Biochemist: Which surface of the target does this nanobody cover? The target is holo-[acyl-carrier-protein] synthase from Pelagibacter ubique.

Target sequence: MKILGIGVDIVENIRIHKSLKNVNFIKRVFSSSEILLAKKITNKKSFYSKRFAAKEAFSKAIGTGFRENLNFKDITVINDKLGKPSFVVTDKIKKIVKKRFKISSFNFFLSISDEKKYSVAYVILQKK

Starting nanobody: DVQLVESGGGLVQPGGSLRLSCAASGFTFSDYYMGWFRQAPGKEREFIGTINDGGSQTWYAVSEKGRFTISRDNSKNTLYLQMNSLRPEDTAVYYCARRFGSLGSSSVDYWGQGTLVTVSS

Co-folded model of the target and the binder:
Amino acid sequence: MKILGIGVDIVENIRIHKSLKNVNFIKRVFSSSEILLAKKITNKKSFYSKRFAAKEAFSKAIGTGFRENLNFKDITVINDKLGKPSFVVTDKIKKIVKKRFKISSFNFFLSISDEKKYSVAYVILQKK
Amino acid sequence: DVQLVESGGGLVQPGGSLRLSCAASGFTFSDYYMGWFRQAPGKEREFIGTINDGGSQTWYAVSEKGRFTISRDNSKNTLYLQMNSLRPEDTAVYYCARRFGSLGSSSVDYWGQGTLVTVSS
Repeated sequence: MKILGIGVDIVENIRIHKSLKNVNFIKRVFSSSEILLAKKITNKKSFYSKRFAAKEAFSKAIGTGFRENLNFKDITVINDKLGKPSFVVTDKIKKIVKKRFKISSFNFFLSISDEKKYSVAYVILQKK
Repeated sequence: DVQLVESGGGLVQPGGSLRLSCAASGFTFSDYYMGWFRQAPGKEREFIGTINDGGSQTWYAVSEKGRFTISRDNSKNTLYLQMNSLRPEDTAVYYCARRFGSLGSSSVDYWGQGTLVTVSS
């Protein structure tokens, strides 16, 4: 077992709330499934702010250098019935992580917290 | 209308330095991540780096580590790129970009017109 990366991100909620008025922000940053789920969420602003922080933290956990072919909307955050957040590990994400770290298997871990002004996310990437 | 206007390009000798500026207008500059990209003749546009909305965090392409520094002055609505130890391979048109965040080219929603940097003796 080995930790391959750690990422943390703090985002100011008001910046995200302002950006939600821009259709391109929503479409380019959030996956189709996240956008669909948000329709059922009362506090949409908090929902999107936390997911934005999670995606930034995910990017940091993968490490230095941007992946030109990895975009925010390629990263999907889900919750279980008890509210625990996690990432959907798609084939695209598997390909990127395996190529970047030259490994066969891995885990992502995600924790999200917020206050009135800020959302924070913490991501660990672990080799199995 | 969103405008991003780059300046400070020109001819410089190898080993020299240049500081590029990008004047932003038509939006709340401090709400956005910003980035620098470049495009050499006959090549695809290449990522240089990104700076977050407050200027406290920067991300650079692996190949540009240590030579280039991105900064911003939110009171002047201006983004900067300090380039040191310039090489002929740095010859390109340099573009300022407004970004939603740090990840991927799809997070860029507006591009500047570009400023030409030529590194030649």

Structural biologist: A mostly helical face, where charged target residues such as Arg15, Glu56 and Lys60 lie among hydrophobic ones such as Phe25, Val29 and Phe72. Every structure and outcome here is a computed view of the interface, with no measurement behind it. Numbering is sequential along each chain and follows no antibody scheme. Each trial is compared with the parent, the best design so far.

Biochemist: How does D53E in CDR2 fare?

Structural biologist: It ranks lower than the parent. Binder Glu53 keeps the packing and salt bridge that Asp53 makes with target Arg15, but binder Tyr33 loses its contact with that arginine. The extra methylene may unsettle the local fit.

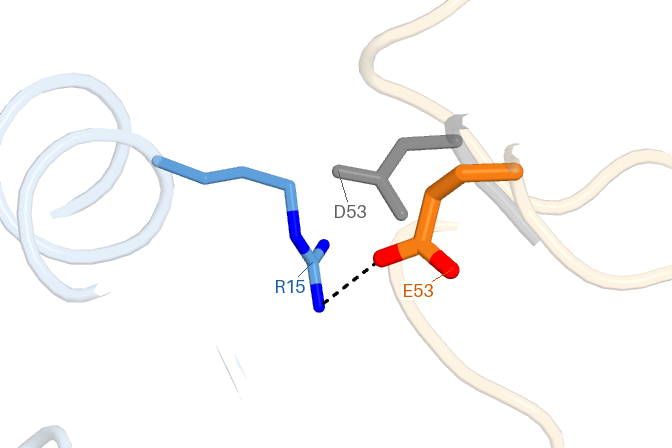
D53E beside target Arg15, with the old side chain gray, the new one orange and target residues blue. Throughout, dashed lines are the polar contacts of just the one model drawn; the discussion ignores those that don't recur across predictions.

Biochemist: And S102H in CDR3?

Structural biologist: It underperforms in silico. Binder Ser102 hydrogen-bonds to target Glu56 through both backbone and side chain. Histidine bonds to target Glu56 and Ser59 and presses against Lys60 and Thr64, but the backbone bond goes, the pose shifts, and binder Gln57 loses its bond to Lys60. The ring is probably too bulky here.

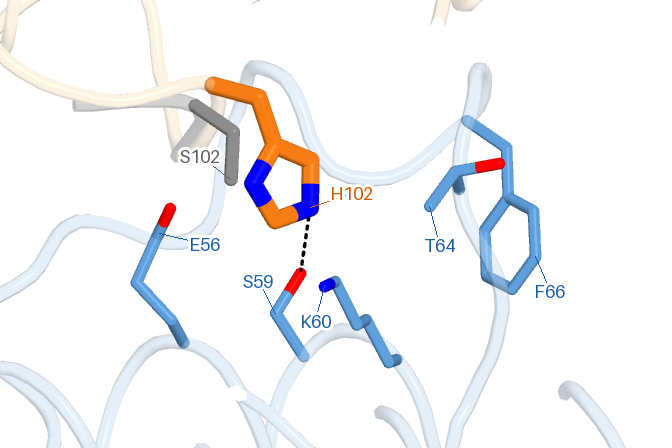
S102H with target Glu56, Ser59, Lys60, Thr64 and Phe66.

Biochemist: What about D31M+Y33H+F100T, one substitution in each CDR?

Structural biologist: That scores far below the parent. In the parent, Asp31 pairs with target Lys18, Tyr33 bonds to target Glu56, and Phe100 rests against target Phe25 and Val29. The variant cannot be placed reliably, so its contacts are unknown, and no single substitution can be blamed.

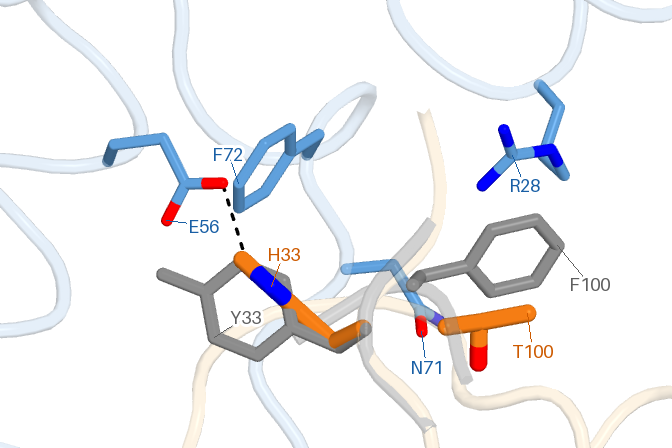
F100T and Y33H, with the old binder laid onto the new pose, near target Arg28, Glu56, Asn71 and Phe72.

Biochemist: What does Q57L in CDR2 do?

Structural biologist: It ranks far worse. Binder Gln57 hydrogen-bonds to target Lys60, whereas leucine only grazes it, and binder Trp59 also loses its packing there. A hydrocarbon side chain cannot accept a bond from the lysine's amino group, which likely explains the drop.

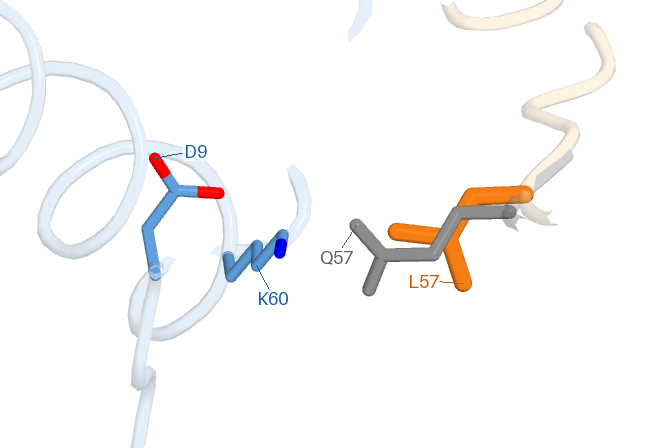
Q57L with target Asp9 and Lys60.

Biochemist: And L103V in CDR3?

Structural biologist: The design ranks much lower. Binder Leu103 nestles among target Ser59, Leu70, Asn71 and Phe72, while valine yields no trustworthy pose. A shorter, beta-branched side chain may fail to fill that site, though there are no new contacts to confirm it.

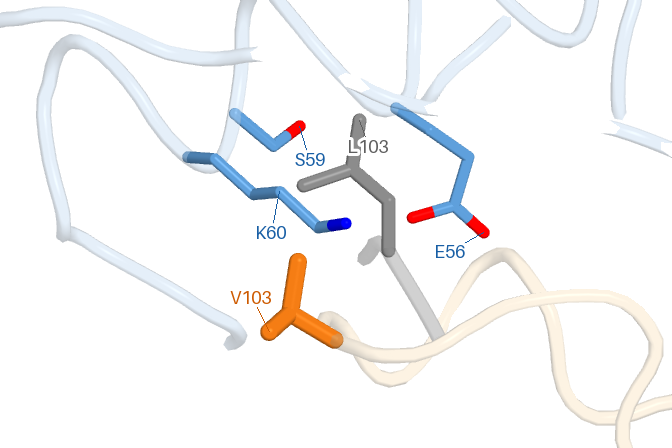
L103V, with the old binder superposed on the new pose, near target Glu56, Ser59 and Lys60.

Biochemist: How about S105R+S107G+V108P, further along that loop?

Structural biologist: Together they underperform badly in silico. Binder Arg105 engages target Glu68, which serine hardly reaches, and Pro108 keeps valine's backbone bond to target Arg28. However, Gly107 gives up serine's packing on target Phe72, and binder Asp31 loses its salt bridge. Glycine and proline could also alter the loop's flexibility, but the effects cannot be separated.

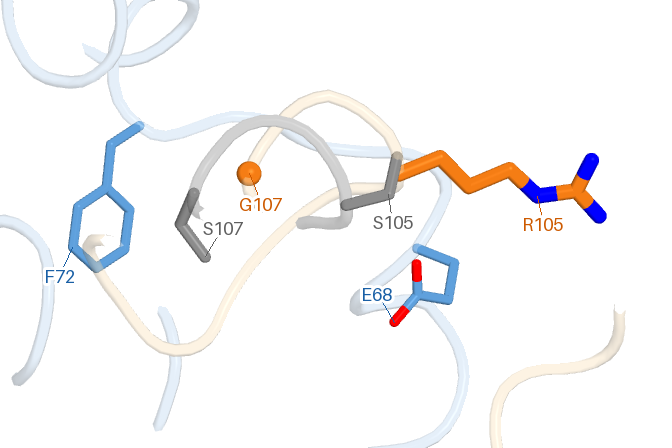
S105R and S107G with target Glu68 and Phe72.

Biochemist: What happens with S106E, also in CDR3?

Structural biologist: It ranks higher and becomes the parent. Binder Ser106 bonds to target Arg28 and Asn71. Glutamate stays against Asn71 and reaches target Lys73 to form a salt bridge, while binder Arg99 gains another with target Glu68. The added charge pairing plausibly outweighs some lost packing elsewhere.

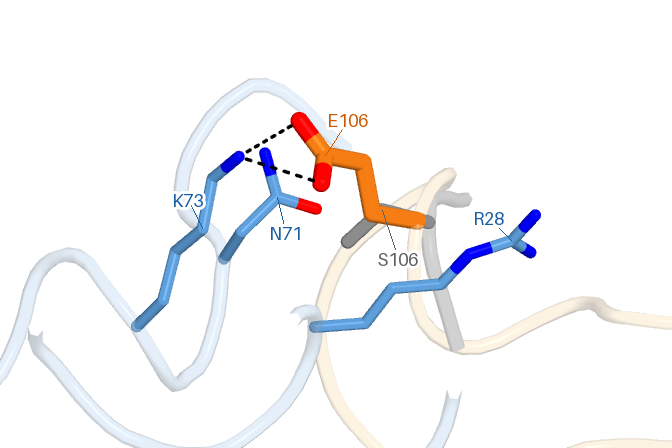
S106E with target Arg28, Asn71 and Lys73.

Biochemist: And E106Q at the same position?

Structural biologist: It scores far below the new parent. Binder Gln106 still touches target Asn71, but glutamate's salt bridge and packing with target Lys73 disappear. Since the two side chains are nearly the same size, the negative charge appears to be what matters.

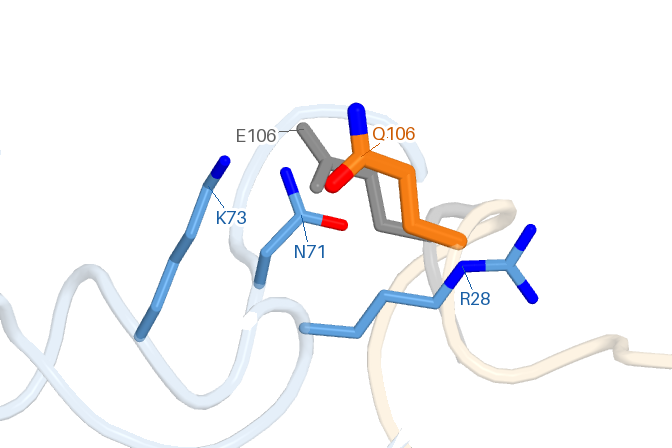
E106Q with target Arg28, Asn71 and Lys73.

Biochemist: Where does D31Q in CDR1 land?

Structural biologist: About level with the parent, so it is not kept. Binder Gln31 loses aspartate's salt bridge to target Lys18, retains the backbone bond to target Arg15 and adds packing on that arginine. Either the bridge contributes little or the new contacts offset its loss.

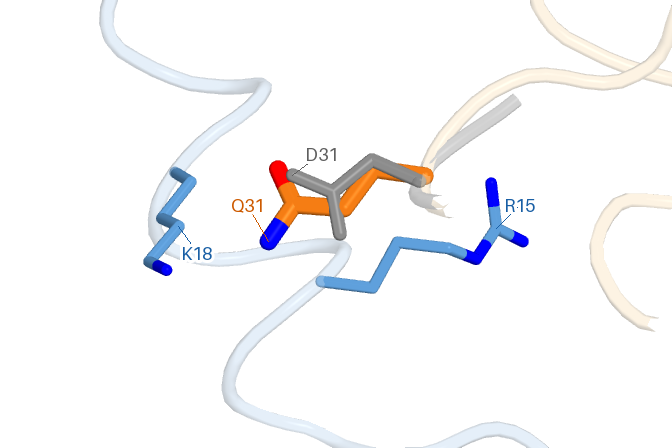
D31Q with target Arg15 and Lys18.

Biochemist: What about Q57S in CDR2?

Structural biologist: The ranking is essentially unchanged, and the parent keeps Gln57. Serine no longer packs against target Lys60 but still hydrogen-bonds to it. Taken with the leucine result, this suggests that a polar partner for the lysine matters more than side-chain length.

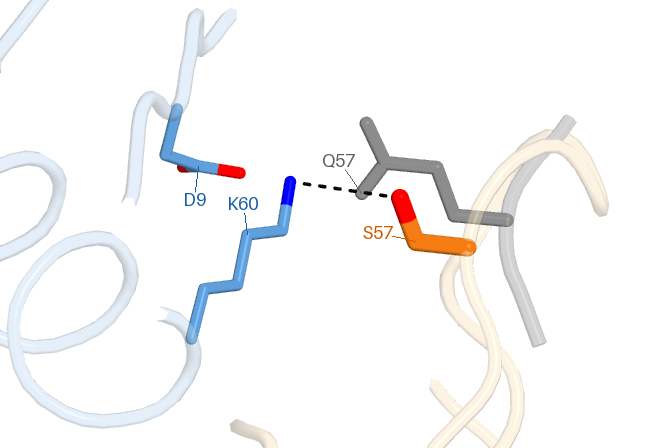
Q57S with target Asp9 and Lys60.

Biochemist: How does L103H in CDR3 compare?

Structural biologist: It outperforms the parent in silico and is carried forward with Glu106. Like leucine, binder His103 lies against target Ser59 and Phe72, but it trades target Leu70 for Arg67. A flat, polar ring may suit this partly polar site while supplying bulk that valine lacks.

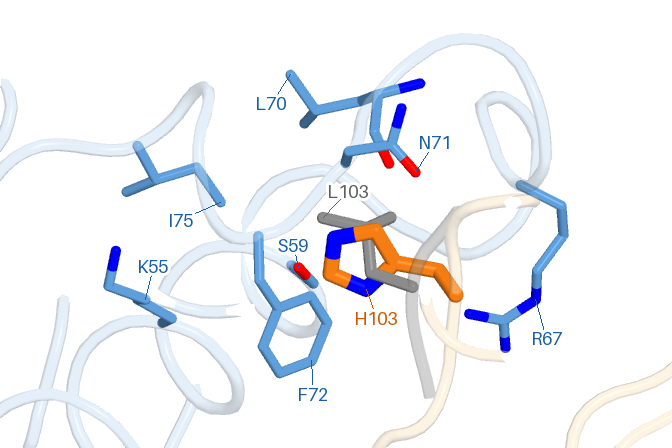
L103H among target Ser59, Arg67, Leu70, Asn71 and Phe72.

Biochemist: And G101F+H103L+E106S, all in CDR3?

Structural biologist: That combination ranks far worse. It undoes both retained substitutions, removing the histidine beside target Arg67 and the glutamate paired with target Lys73. It also puts a large ring at binder Gly101, which only skims target Phe52, Glu56 and Phe72. Crowding is possible, but no dependable pose emerges to show it.

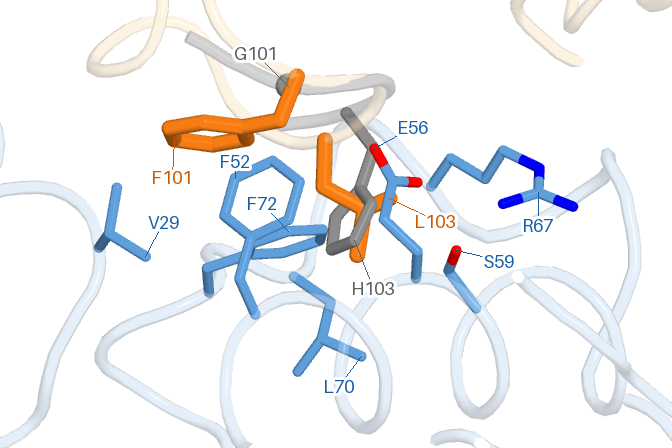
H103L and G101F with target Phe52, Glu56, Ser59, Arg67 and Phe72.

Biochemist: What does D109Q, near the end of CDR3, do?

Structural biologist: It ranks far lower. Both aspartate and glutamine make only glancing contact with target Asn22 and Arg28, so the direct contacts do not explain it. Elsewhere, binder Asp31 and Asp53 each lose a contact with target Arg15. Asp109 might support the loop's shape or complement the nearby positive charge.

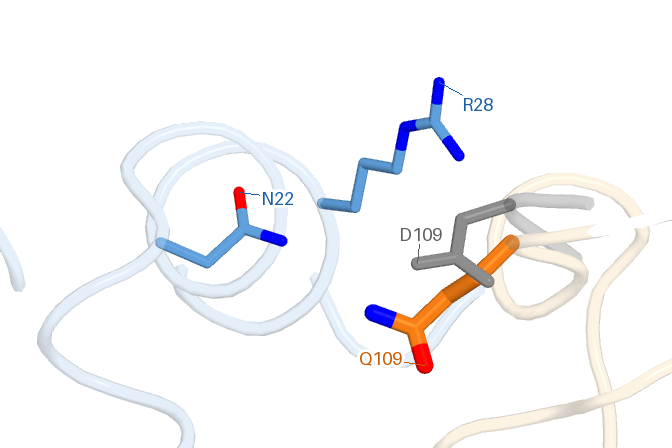
D109Q with target Asn22 and Arg28.

Biochemist: And E106S on its own?

Structural biologist: It underperforms by a wide margin in silico. Binder Ser106 hydrogen-bonds to target Arg28 and Asn71 but cannot replace glutamate's salt bridge to target Lys73. As with glutamine, neutral hydrogen bonding seems a poor substitute for the charge.

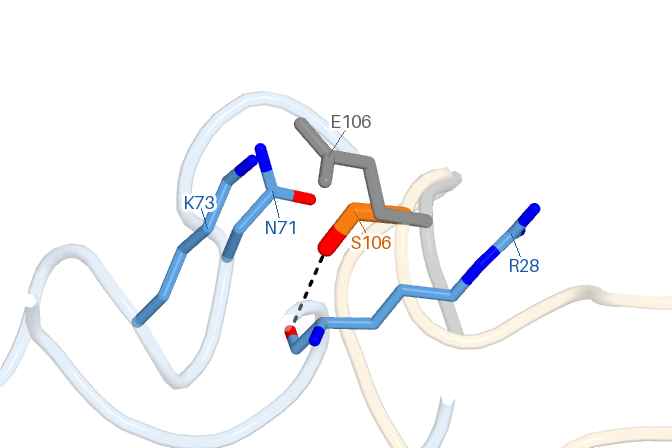
E106S with target Arg28, Asn71 and Lys73.

Biochemist: How about R99T+H103L+E106G in CDR3?

Structural biologist: It scores far below the parent. The substitutions remove the binder side chains that form salt bridges with target Glu68 and Lys73, along with the ring against target Arg67. The resulting placement is too uncertain to interpret, and the share due to R99T is unknown.

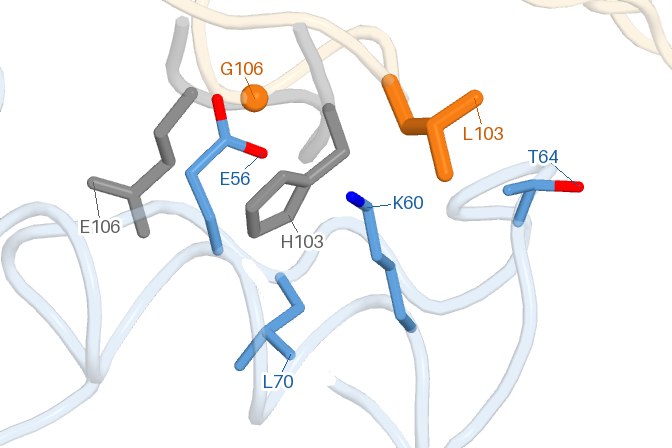
H103L and E106G, with the old binder overlaid on the new pose, near target Glu56, Lys60, Thr64 and Leu70.

Biochemist: What comes of D31Q+D53W+V108I, spread across the CDRs?

Structural biologist: It scores above the parent and replaces it. Binder Trp53 gives up aspartate's salt bridge to target Arg15 and spreads over target Val11, Arg15, Ile16 and Phe52. Binder Gln31 loses the bridge to target Lys18 but packs there and bonds to target Ser19. Ile108 keeps valine's backbone bond to target Arg28. Covering a hydrophobic patch with tryptophan is a plausible cause, since D31Q alone is neutral in an earlier parent, but no trial isolates it.

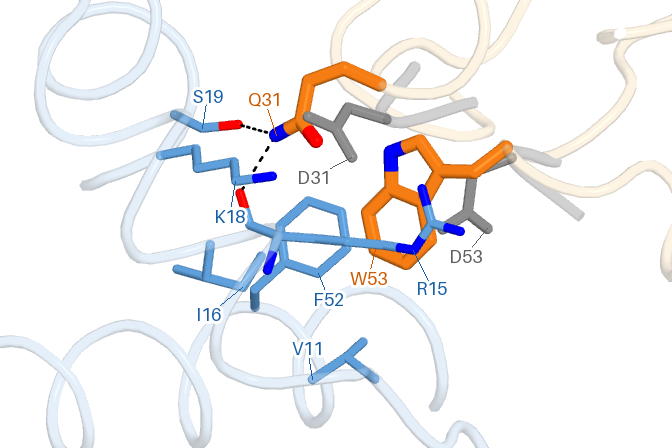
D31Q and D53W with target Val11, Arg15, Ile16, Lys18, Ser19 and Phe52.

Biochemist: Which design is best overall?

Structural biologist: That one, carrying D31Q+D53W+L103H+S106E+V108I. It ranks far higher than the start, and its interface is predicted with confidence.

Final nanobody: DVQLVESGGGLVQPGGSLRLSCAASGFTFSQYYMGWFRQAPGKEREFIGTINWGGSQTWYAVSEKGRFTISRDNSKNTLYLQMNSLRPEDTAVYYCARRFGSHGSESIDYWGQGTLVTVSS

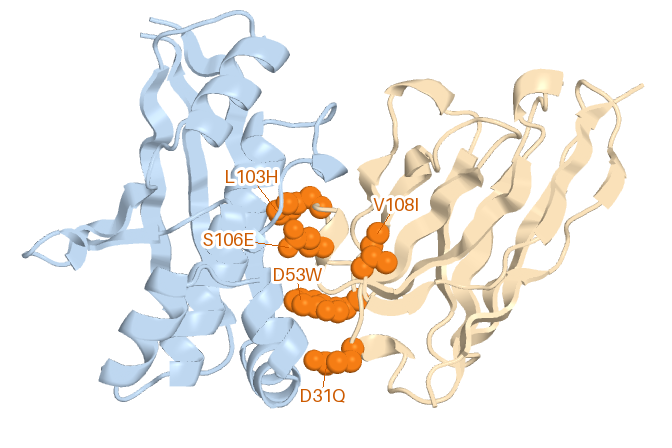
The whole final complex, with the target pale blue, the binder pale orange and side chains that differ from the start as orange spheres.

Biochemist: So what does this target want from a binder?

Structural biologist: The predictions most clearly favor a negative charge at binder position 106, facing target Lys73, and histidine at 103, against target Ser59, Arg67 and Phe72. They also prefer a small serine at 102 beside target Glu56, a hydrogen-bonding side chain at 57 for target Lys60, and aspartate at 109, for unclear reasons.

Binder Trp53 on the hydrophobic patch is favored as part of a set with Gln31 and Ile108. The binder's Tyr33, Arg99 and Phe100 also carry the modelled interface, supplying aromatic packing and a salt bridge to target Glu68, though none is tested alone.

The predictions disfavor neutralizing binder position 106 or 109, and placing leucine at 57, histidine at 102, valine at 103 or glutamate at 53. Even a conservative substitution can cost a great deal here, so each side chain's size and charge should match the patch it faces.